Binding this site on the minor tail protein meant reconciling two kinds of chemistry. A loop and a short helix displayed aromatic and aliphatic side chains, which favor burial, among many carboxylates, which are costly to take out of water without a polar partner. The binder was a nanobody, numbered here sequentially along its chain rather than by an antibody scheme.

Target sequence: MSTAMAPATVGSILTTVEDLDALPVGTIVLGDPEGTHSYEDNRQLALQKRSDGDSPAYWFPSWDTDIFNAIASDEAVERFHLGPFQVLWLPPAG

Starting nanobody: QVQLVESGGGLVQAGGSLRLSCAASGSSRIPIRMGWYRQAPGKQRDFLAVITDYGRTTYADSVKGRFTISRDNAKNTAYLQMNSLKVEDTAVYYCAAILSVTDIDNYWGQGTQVTVSS

Folding the sequences together gives this model.
């Protein structure tokens, strides 16, 4: 089996860039759901995937939708170490 | 904590160029993002460009192709090269930065005036 996985559901724990990129626009995740990270830079951050339809989708912290604060999936996993990620909410199917 | 000081603003004729600088100081870490906004009288502050500490850039559509953001991490300074300036670019230009993805508010400079005359 390749790196493809079964579709994520609410409660799924995801850890990879590919997992995050596969989530639908609108999905809300919680990083560090068990609260095991340090107190400041990467602890328990809630993020929502957003796109304006013409640009790549990004993850946004709950307080800001400005592109200045947009987080790419590779940043979330590999640079900022925000994971693992628990799916809190999935947008309804069309 | 970081202080941001913009420079390079001034008066320029339409079609001209300016380069803005933003020096960051007062923190032992470099900002993970630095960027530029502008605010014309009576308008909201508008995003222009952002650059990460590893060099990835994003631009507002209104300035793509005319403005270029860059940074020099050794000098802890960001730059905005503005070419093909239009009267509509007249505004106060603000540098912005964050040190961490958990910063709720940006750090802001005091602003530098850019005036483009026809």
């Amino acid at each position: 089996m390749s790196t493809a996985m079964a579709p994520a559901t609410v409660g799924s724990i995801l850890t990879t860039v590919e997992d995050l990129d596969a989530l639908p626009v609108g999905t809300i995740v919680l990083g560090d759901p068990e609260g095991t990270h340090s107190y400041e830079d990467n602890r328990q951050l809630a993020l929502q995937k957003r796109s304006d339809g013409d640009s790549p989708a990004y993850w946004f912290p709950s307080w800001d939708t400005d592109i200045f604060n947009a987080i790419a999936s590779d940043e979330a996993v590999e640079r900022f170490h925000l994971g693992p990620f628990q799916v809190l909410w999935l947008p309804p199917a069309g | 904590q970081v202080q941001l000081v913009e420079s390079g603003g001034g008066l320029v004729q339409a079609g001209g160029s300016l380069r803005l600088s933003c020096a960051a100081s007062g923190s032992s870490r470099i900002p993970i993002r630095m960027g530029w906004y502008r605010q014309a009288p009576g308008k909201q502050r508008d995003f222009l460009a952002v650059i990460t500490d590893y060099g990835r850039t994003t631009y507002a559509d209104s300035v793509k192709g005319r403005f270029t953001i860059s940074r020099d991490n050794a000098k802890n300074t960001a730059y905005l090269q503005m070419n093909s300036l239009k009267v509509e670019d007249t505004a106060v230009y603000y540098c912005a930065a964050i040190l961490s993805v958990t910063d709720i508010d940006n750090y802001w400079g005091q602003g530098t005036q850019v005036t483009v005359s026809s």

Every structure and binding outcome described here came from computation, and none from experiment. Each mutant carried one swap in the nanobody and was compared with the reference, meaning the best design up to that point.

The first mutant, D103I, replaced a CDR3 aspartate that only grazed the target's W63. It was predicted to be severely harmful. Isoleucine made the same marginal contact, so the interface offered no explanation; the aspartate may have mattered to the loop's own shape.

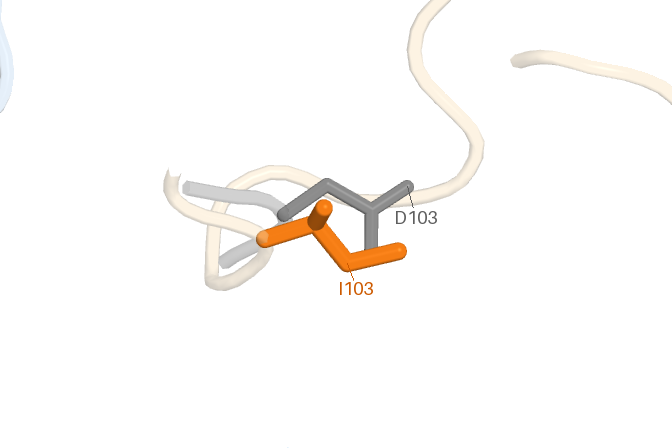
The D103I swap, with no target residue near enough to draw; in the close-ups the old side chain is gray, the new one orange and target residues blue. Only one of the repeated predictions is pictured each time, with dashes for its possible hydrogen bonds; the discussion ignores those that don't recur across predictions.

In CDR2, D53Y exchanged an aspartate that formed a salt bridge with the target's R79. The prediction was again strongly harmful, and the mutant could not be placed on the target with confidence. Losing the charge pair and adding a bulky ring may both have contributed.

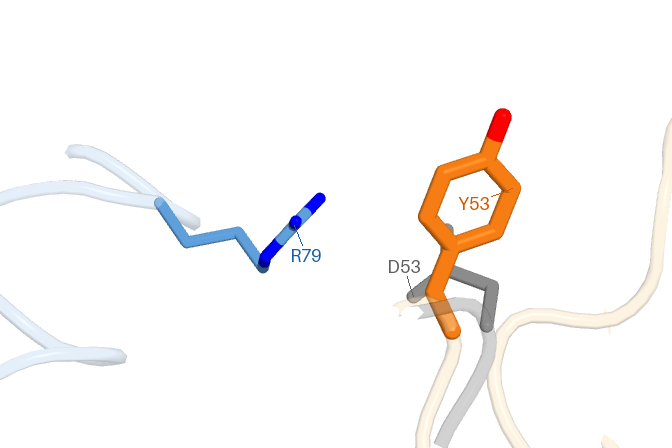
D53Y beside the target's R79, with the mutant laid onto the earlier design's pose.

Next door, Y54R replaced a tyrosine that hydrogen-bonded to the target's E75 and lay against both E75 and R79. This swap was predicted to be helpful, and the mutant became the reference. Arginine still rested on R79 despite their like charges. The nanobody's R56 gave up a salt bridge with D74 and reached the target's Y58 and A70 backbone, while its T58 met I67 and its R33 lost a backbone hydrogen bond to F68. The gain may have come from this rearrangement, or from added positive charge near an acidic helix.

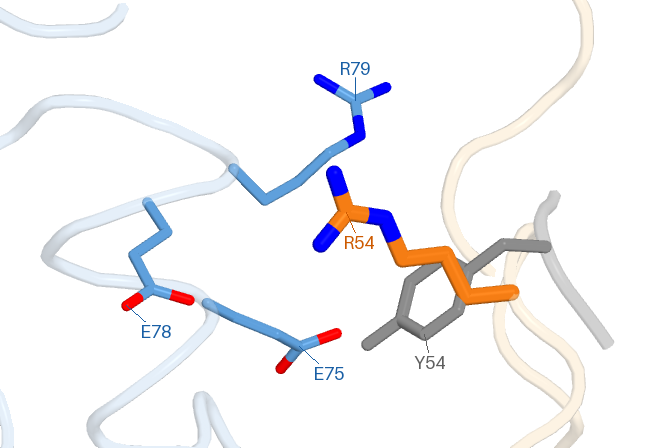
Y54R with the target's E75, E78 and R79.

R56E reversed the charge of that CDR2 arginine, which now touched the target's Y58, hydrogen-bonded to the A70 backbone and paired with E75. The reversal was predicted to be very harmful. Glutamate kept none of these contacts and sat near E75, probably repelling it; new salt bridges from the nanobody's R54 to D74 and E75 did not compensate.

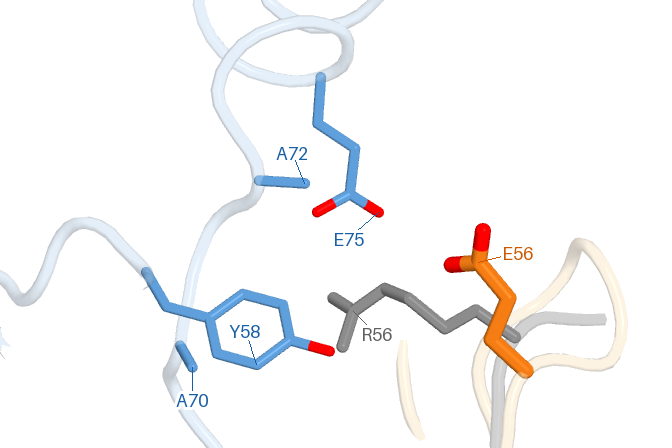
R56E with the target's Y58, A70, A72 and E75.

The CDR3 residue N106 lay against the target's F68, and N106E gave it a negative charge. The mutant was predicted to be harmful. Although it still touched F68, the glutamate approached the target's D64, making repulsion the likely cost.

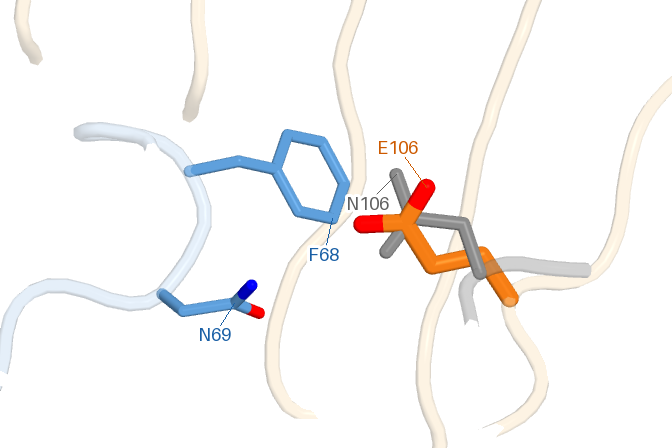
N106E with the target's F68 and N69.

I98K put lysine in place of a CDR3 isoleucine that also leaned on the target's F68. Predicted to be helpful, it was carried forward with Y54R as the new reference. Lysine lay along N69 instead, and the nanobody's R33 recovered its hydrogen bond to the F68 backbone. No salt bridge to the lysine appeared, so its charge may have acted more diffusely on this acidic surface.

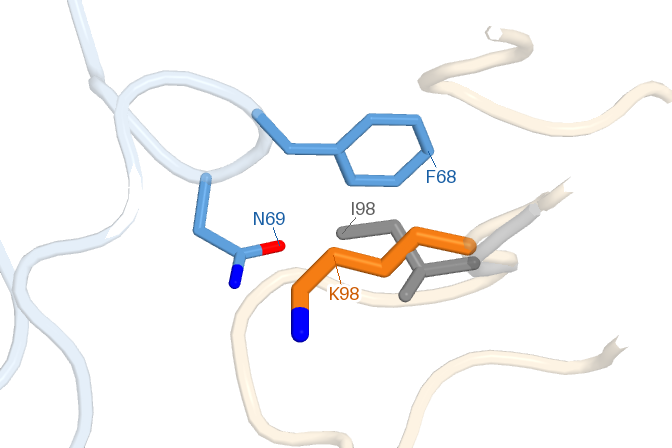
I98K with the target's F68 and N69.

R33P altered a CDR1 arginine that touched the target's F68, hydrogen-bonded to the backbone of F68 and A70, and formed a salt bridge with E75. The computed effect was severely harmful. Proline retained only the contact with F68, and although K98 moved onto that ring, the missing polar anchors probably counted for more. Proline may also have strained the backbone.

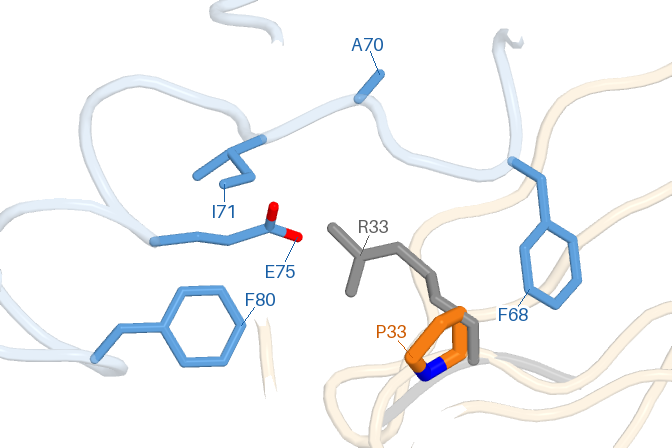
R33P with the target's F68, A70, I71, E75 and F80.

In CDR3, I104Y enlarged a side chain resting on the target's W63. This was predicted to be harmless but no improvement, and the reference stood. Tyrosine also rested on W63, suggesting that either an aliphatic or an aromatic group could cover it.

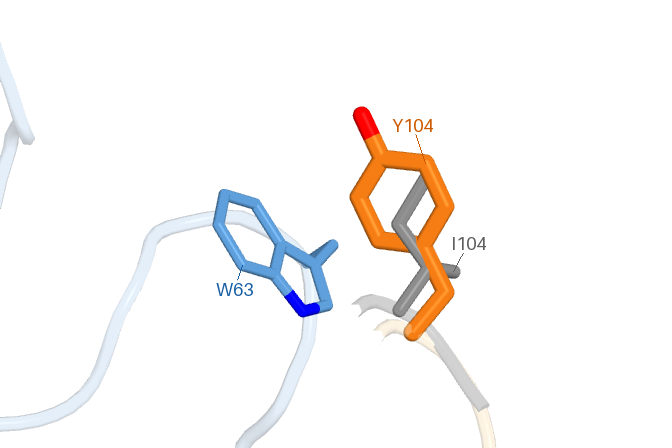
I104Y with the target's W63.

R29H replaced a CDR1 arginine paired with the target's D41. The swap was predicted to be neutral. Histidine found no lasting partner on the target, implying that the salt bridge had added little, perhaps because water competed for it.

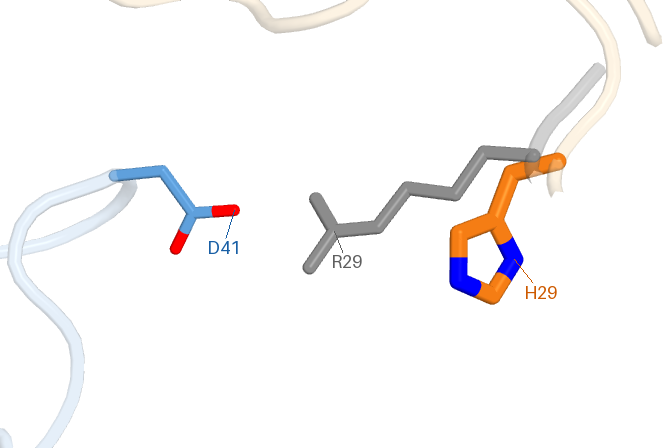
R29H with the target's D41.

V50A trimmed two methyl groups from a CDR2 valine in contact with the target's F68. The trimming was predicted to be harmful. Alanine still reached the ring but presumably covered it less well. Elsewhere, K98 gained a hydrogen bond to N69 and R29 lost its pairing with D41.

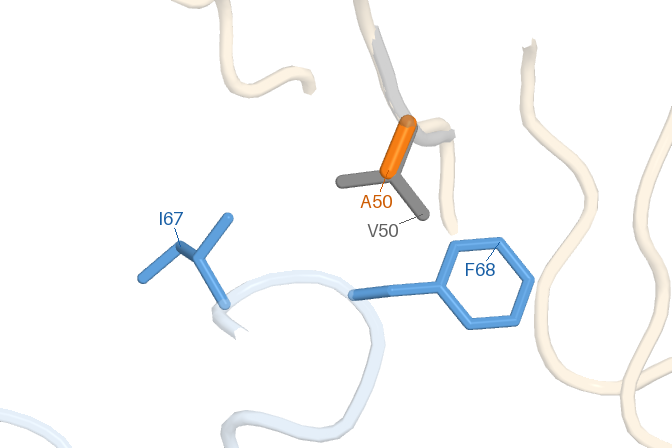
V50A with the target's I67 and F68.

The CDR3 residue V101 sat against the target's L45, I71 and F80, and V101I lengthened it by one carbon. In the prediction this was harmless, without benefit, and was not kept. Isoleucine additionally reached L82, but the nanobody's I104 left W63, so one hydrophobic contact may simply have replaced another.

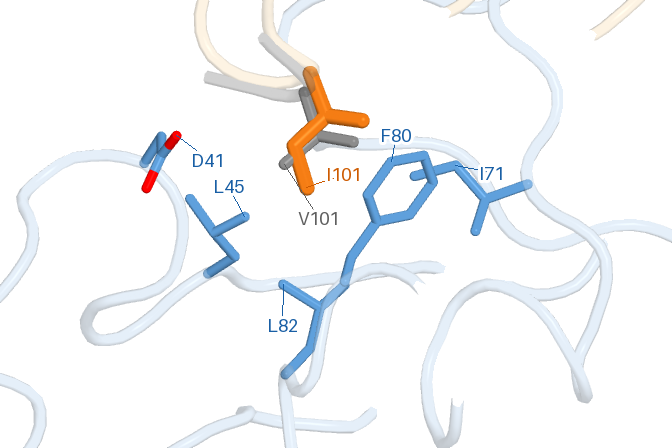
V101I with the target's D41, L45, I71, F80 and L82.

M34F changed a CDR1 methionine that scarcely met the target's F68. It too was predicted to be neutral. Phenylalanine remained just as peripheral, and the surrounding shifts may have cancelled: K98 gained contact with F68 and a hydrogen bond to N69, while the framework residue F47 lost F68.

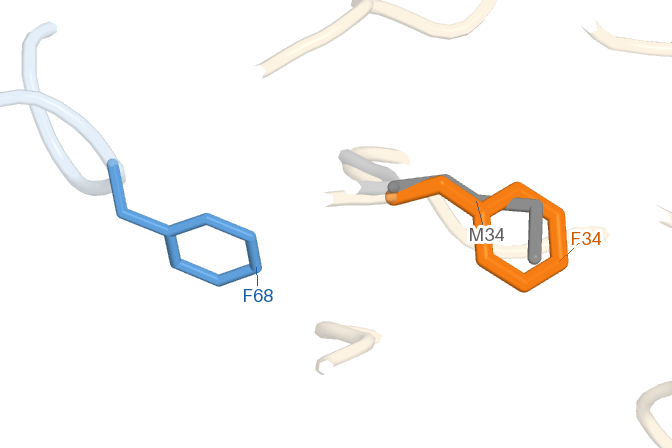
M34F with the target's F68.

With S100F, a ring replaced a CDR3 serine that by now only brushed the target's D41. The predicted effect was negligible. Phenylalanine lay against D41, and R56 regained its salt bridge with D74, but a carboxylate probably offered the ring little hydrophobic reward.

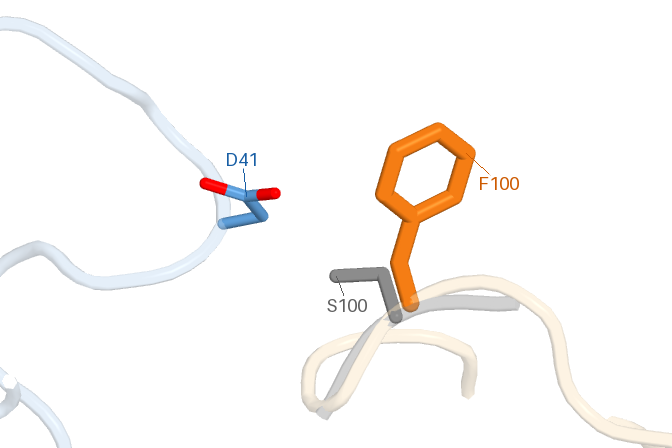
S100F with the target's D41.

K98Q removed the charge from the CDR3 lysine lying along the target's N69. This mutant was predicted to be harmful. Glutamine hydrogen-bonded to N69, but the nanobody's R33 also came against N69 and lost its salt bridge with E75. The lysine may therefore have helped to keep R33 in position.

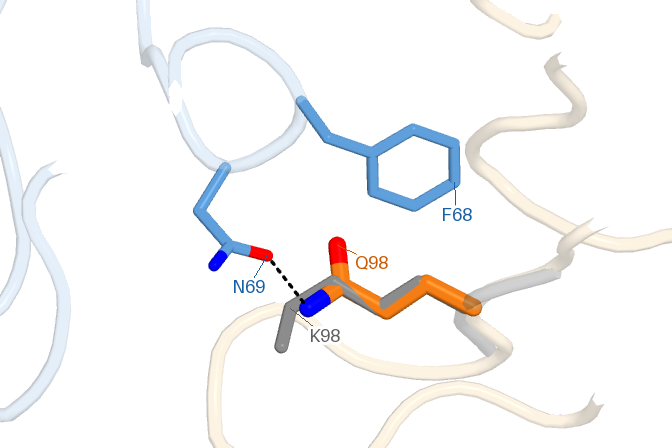
K98Q with the target's F68 and N69.

A97L enlarged a CDR3 alanine that had little contact with the target's F68. The larger residue was predicted to be harmless, though no better. Leucine came no closer to a real contact, suggesting that this position contributed little directly.

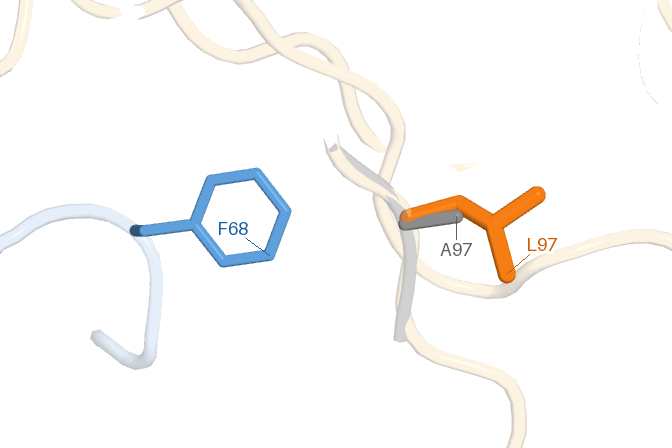
A97L with the target's F68.

K98P substituted proline for the lysine beside the target's N69. A strongly harmful effect was predicted. Proline touched F68, while R33 turned to N69 and lost both E75 and the A70 backbone, and R29 lost D41. Beyond removing the charge, proline probably distorted the base of CDR3.

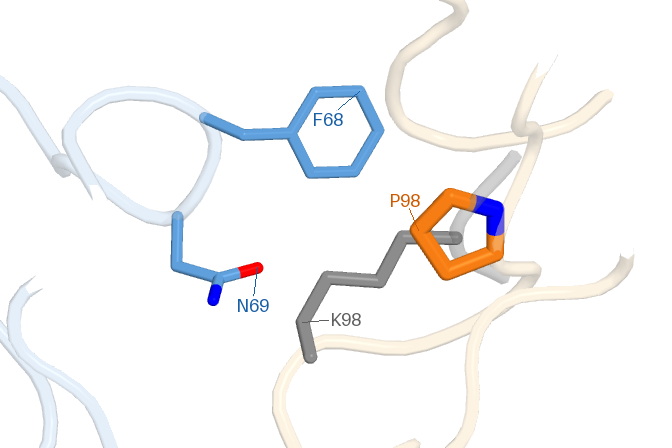
K98P with the target's F68 and N69.

K98E placed an acid at the same position, where lysine had rested on the target's N69. It was predicted to be harmful. Glutamate hardly reached F68 or N69, and R33 again traded E75 for N69, a change that a new salt bridge between R54 and D74 did not offset. The loss of that R33 pairing thus accompanied all three replacements of lysine, making it a plausible common cause.

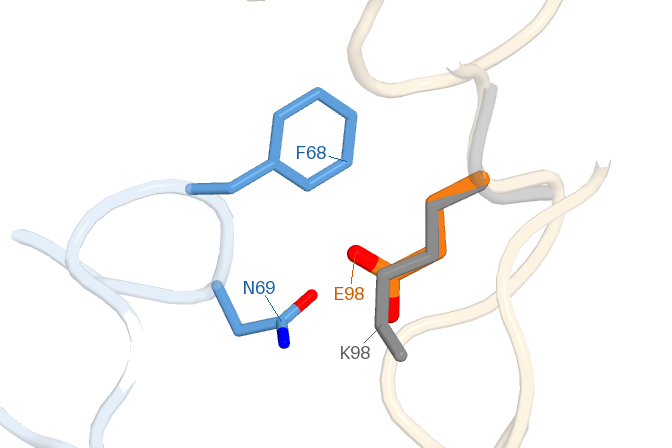
K98E with the target's F68 and N69.

The best design overall carried Y54R and I98K. It was predicted to bind better than the starting nanobody, with moderate confidence in the modelled interface.

Final nanobody: QVQLVESGGGLVQAGGSLRLSCAASGSSRIPIRMGWYRQAPGKQRDFLAVITDRGRTTYADSVKGRFTISRDNAKNTAYLQMNSLKVEDTAVYYCAAKLSVTDIDNYWGQGTQVTVSS

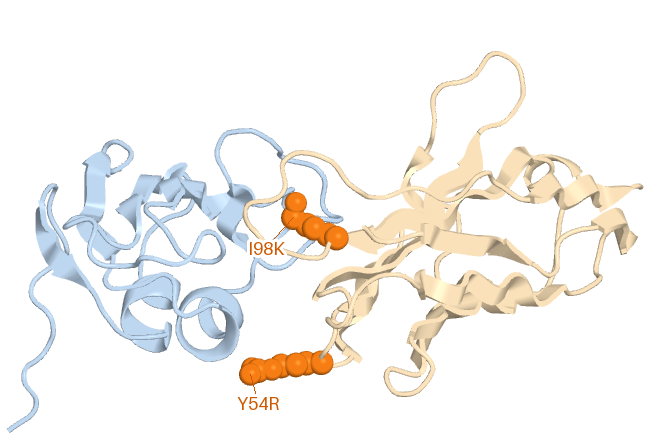
The final complex, with the target pale blue, the nanobody pale orange and the side chains that differ from the start as orange spheres.

Taken together, the predictions favored a binder that enclosed the target's F68 and answered the nearby acids with positive charge. The nanobody's Y37, F47, V50, A96 and N106 surrounded that ring, and valine served better than alanine at position 50. Arginines at 33 and 56 paired with the target's E75, the former also gripping the loop backbone. Arginine was preferred to tyrosine at 54, and lysine to every alternative tried at 98. Acids were favored over their replacements at 53, opposite the target's R79, and at 103, for reasons the contacts left unclear. The hydrophobic patch around the target's F80 accepted valine or isoleucine at 101, while extra bulk at 34, 97, 100 or 104 brought no predicted gain and the salt bridge from R29 appeared dispensable. The changes to avoid were glutamate at 56, 98 or 106, proline at 33 or 98, and swaps that drew R33 away from the target's E75.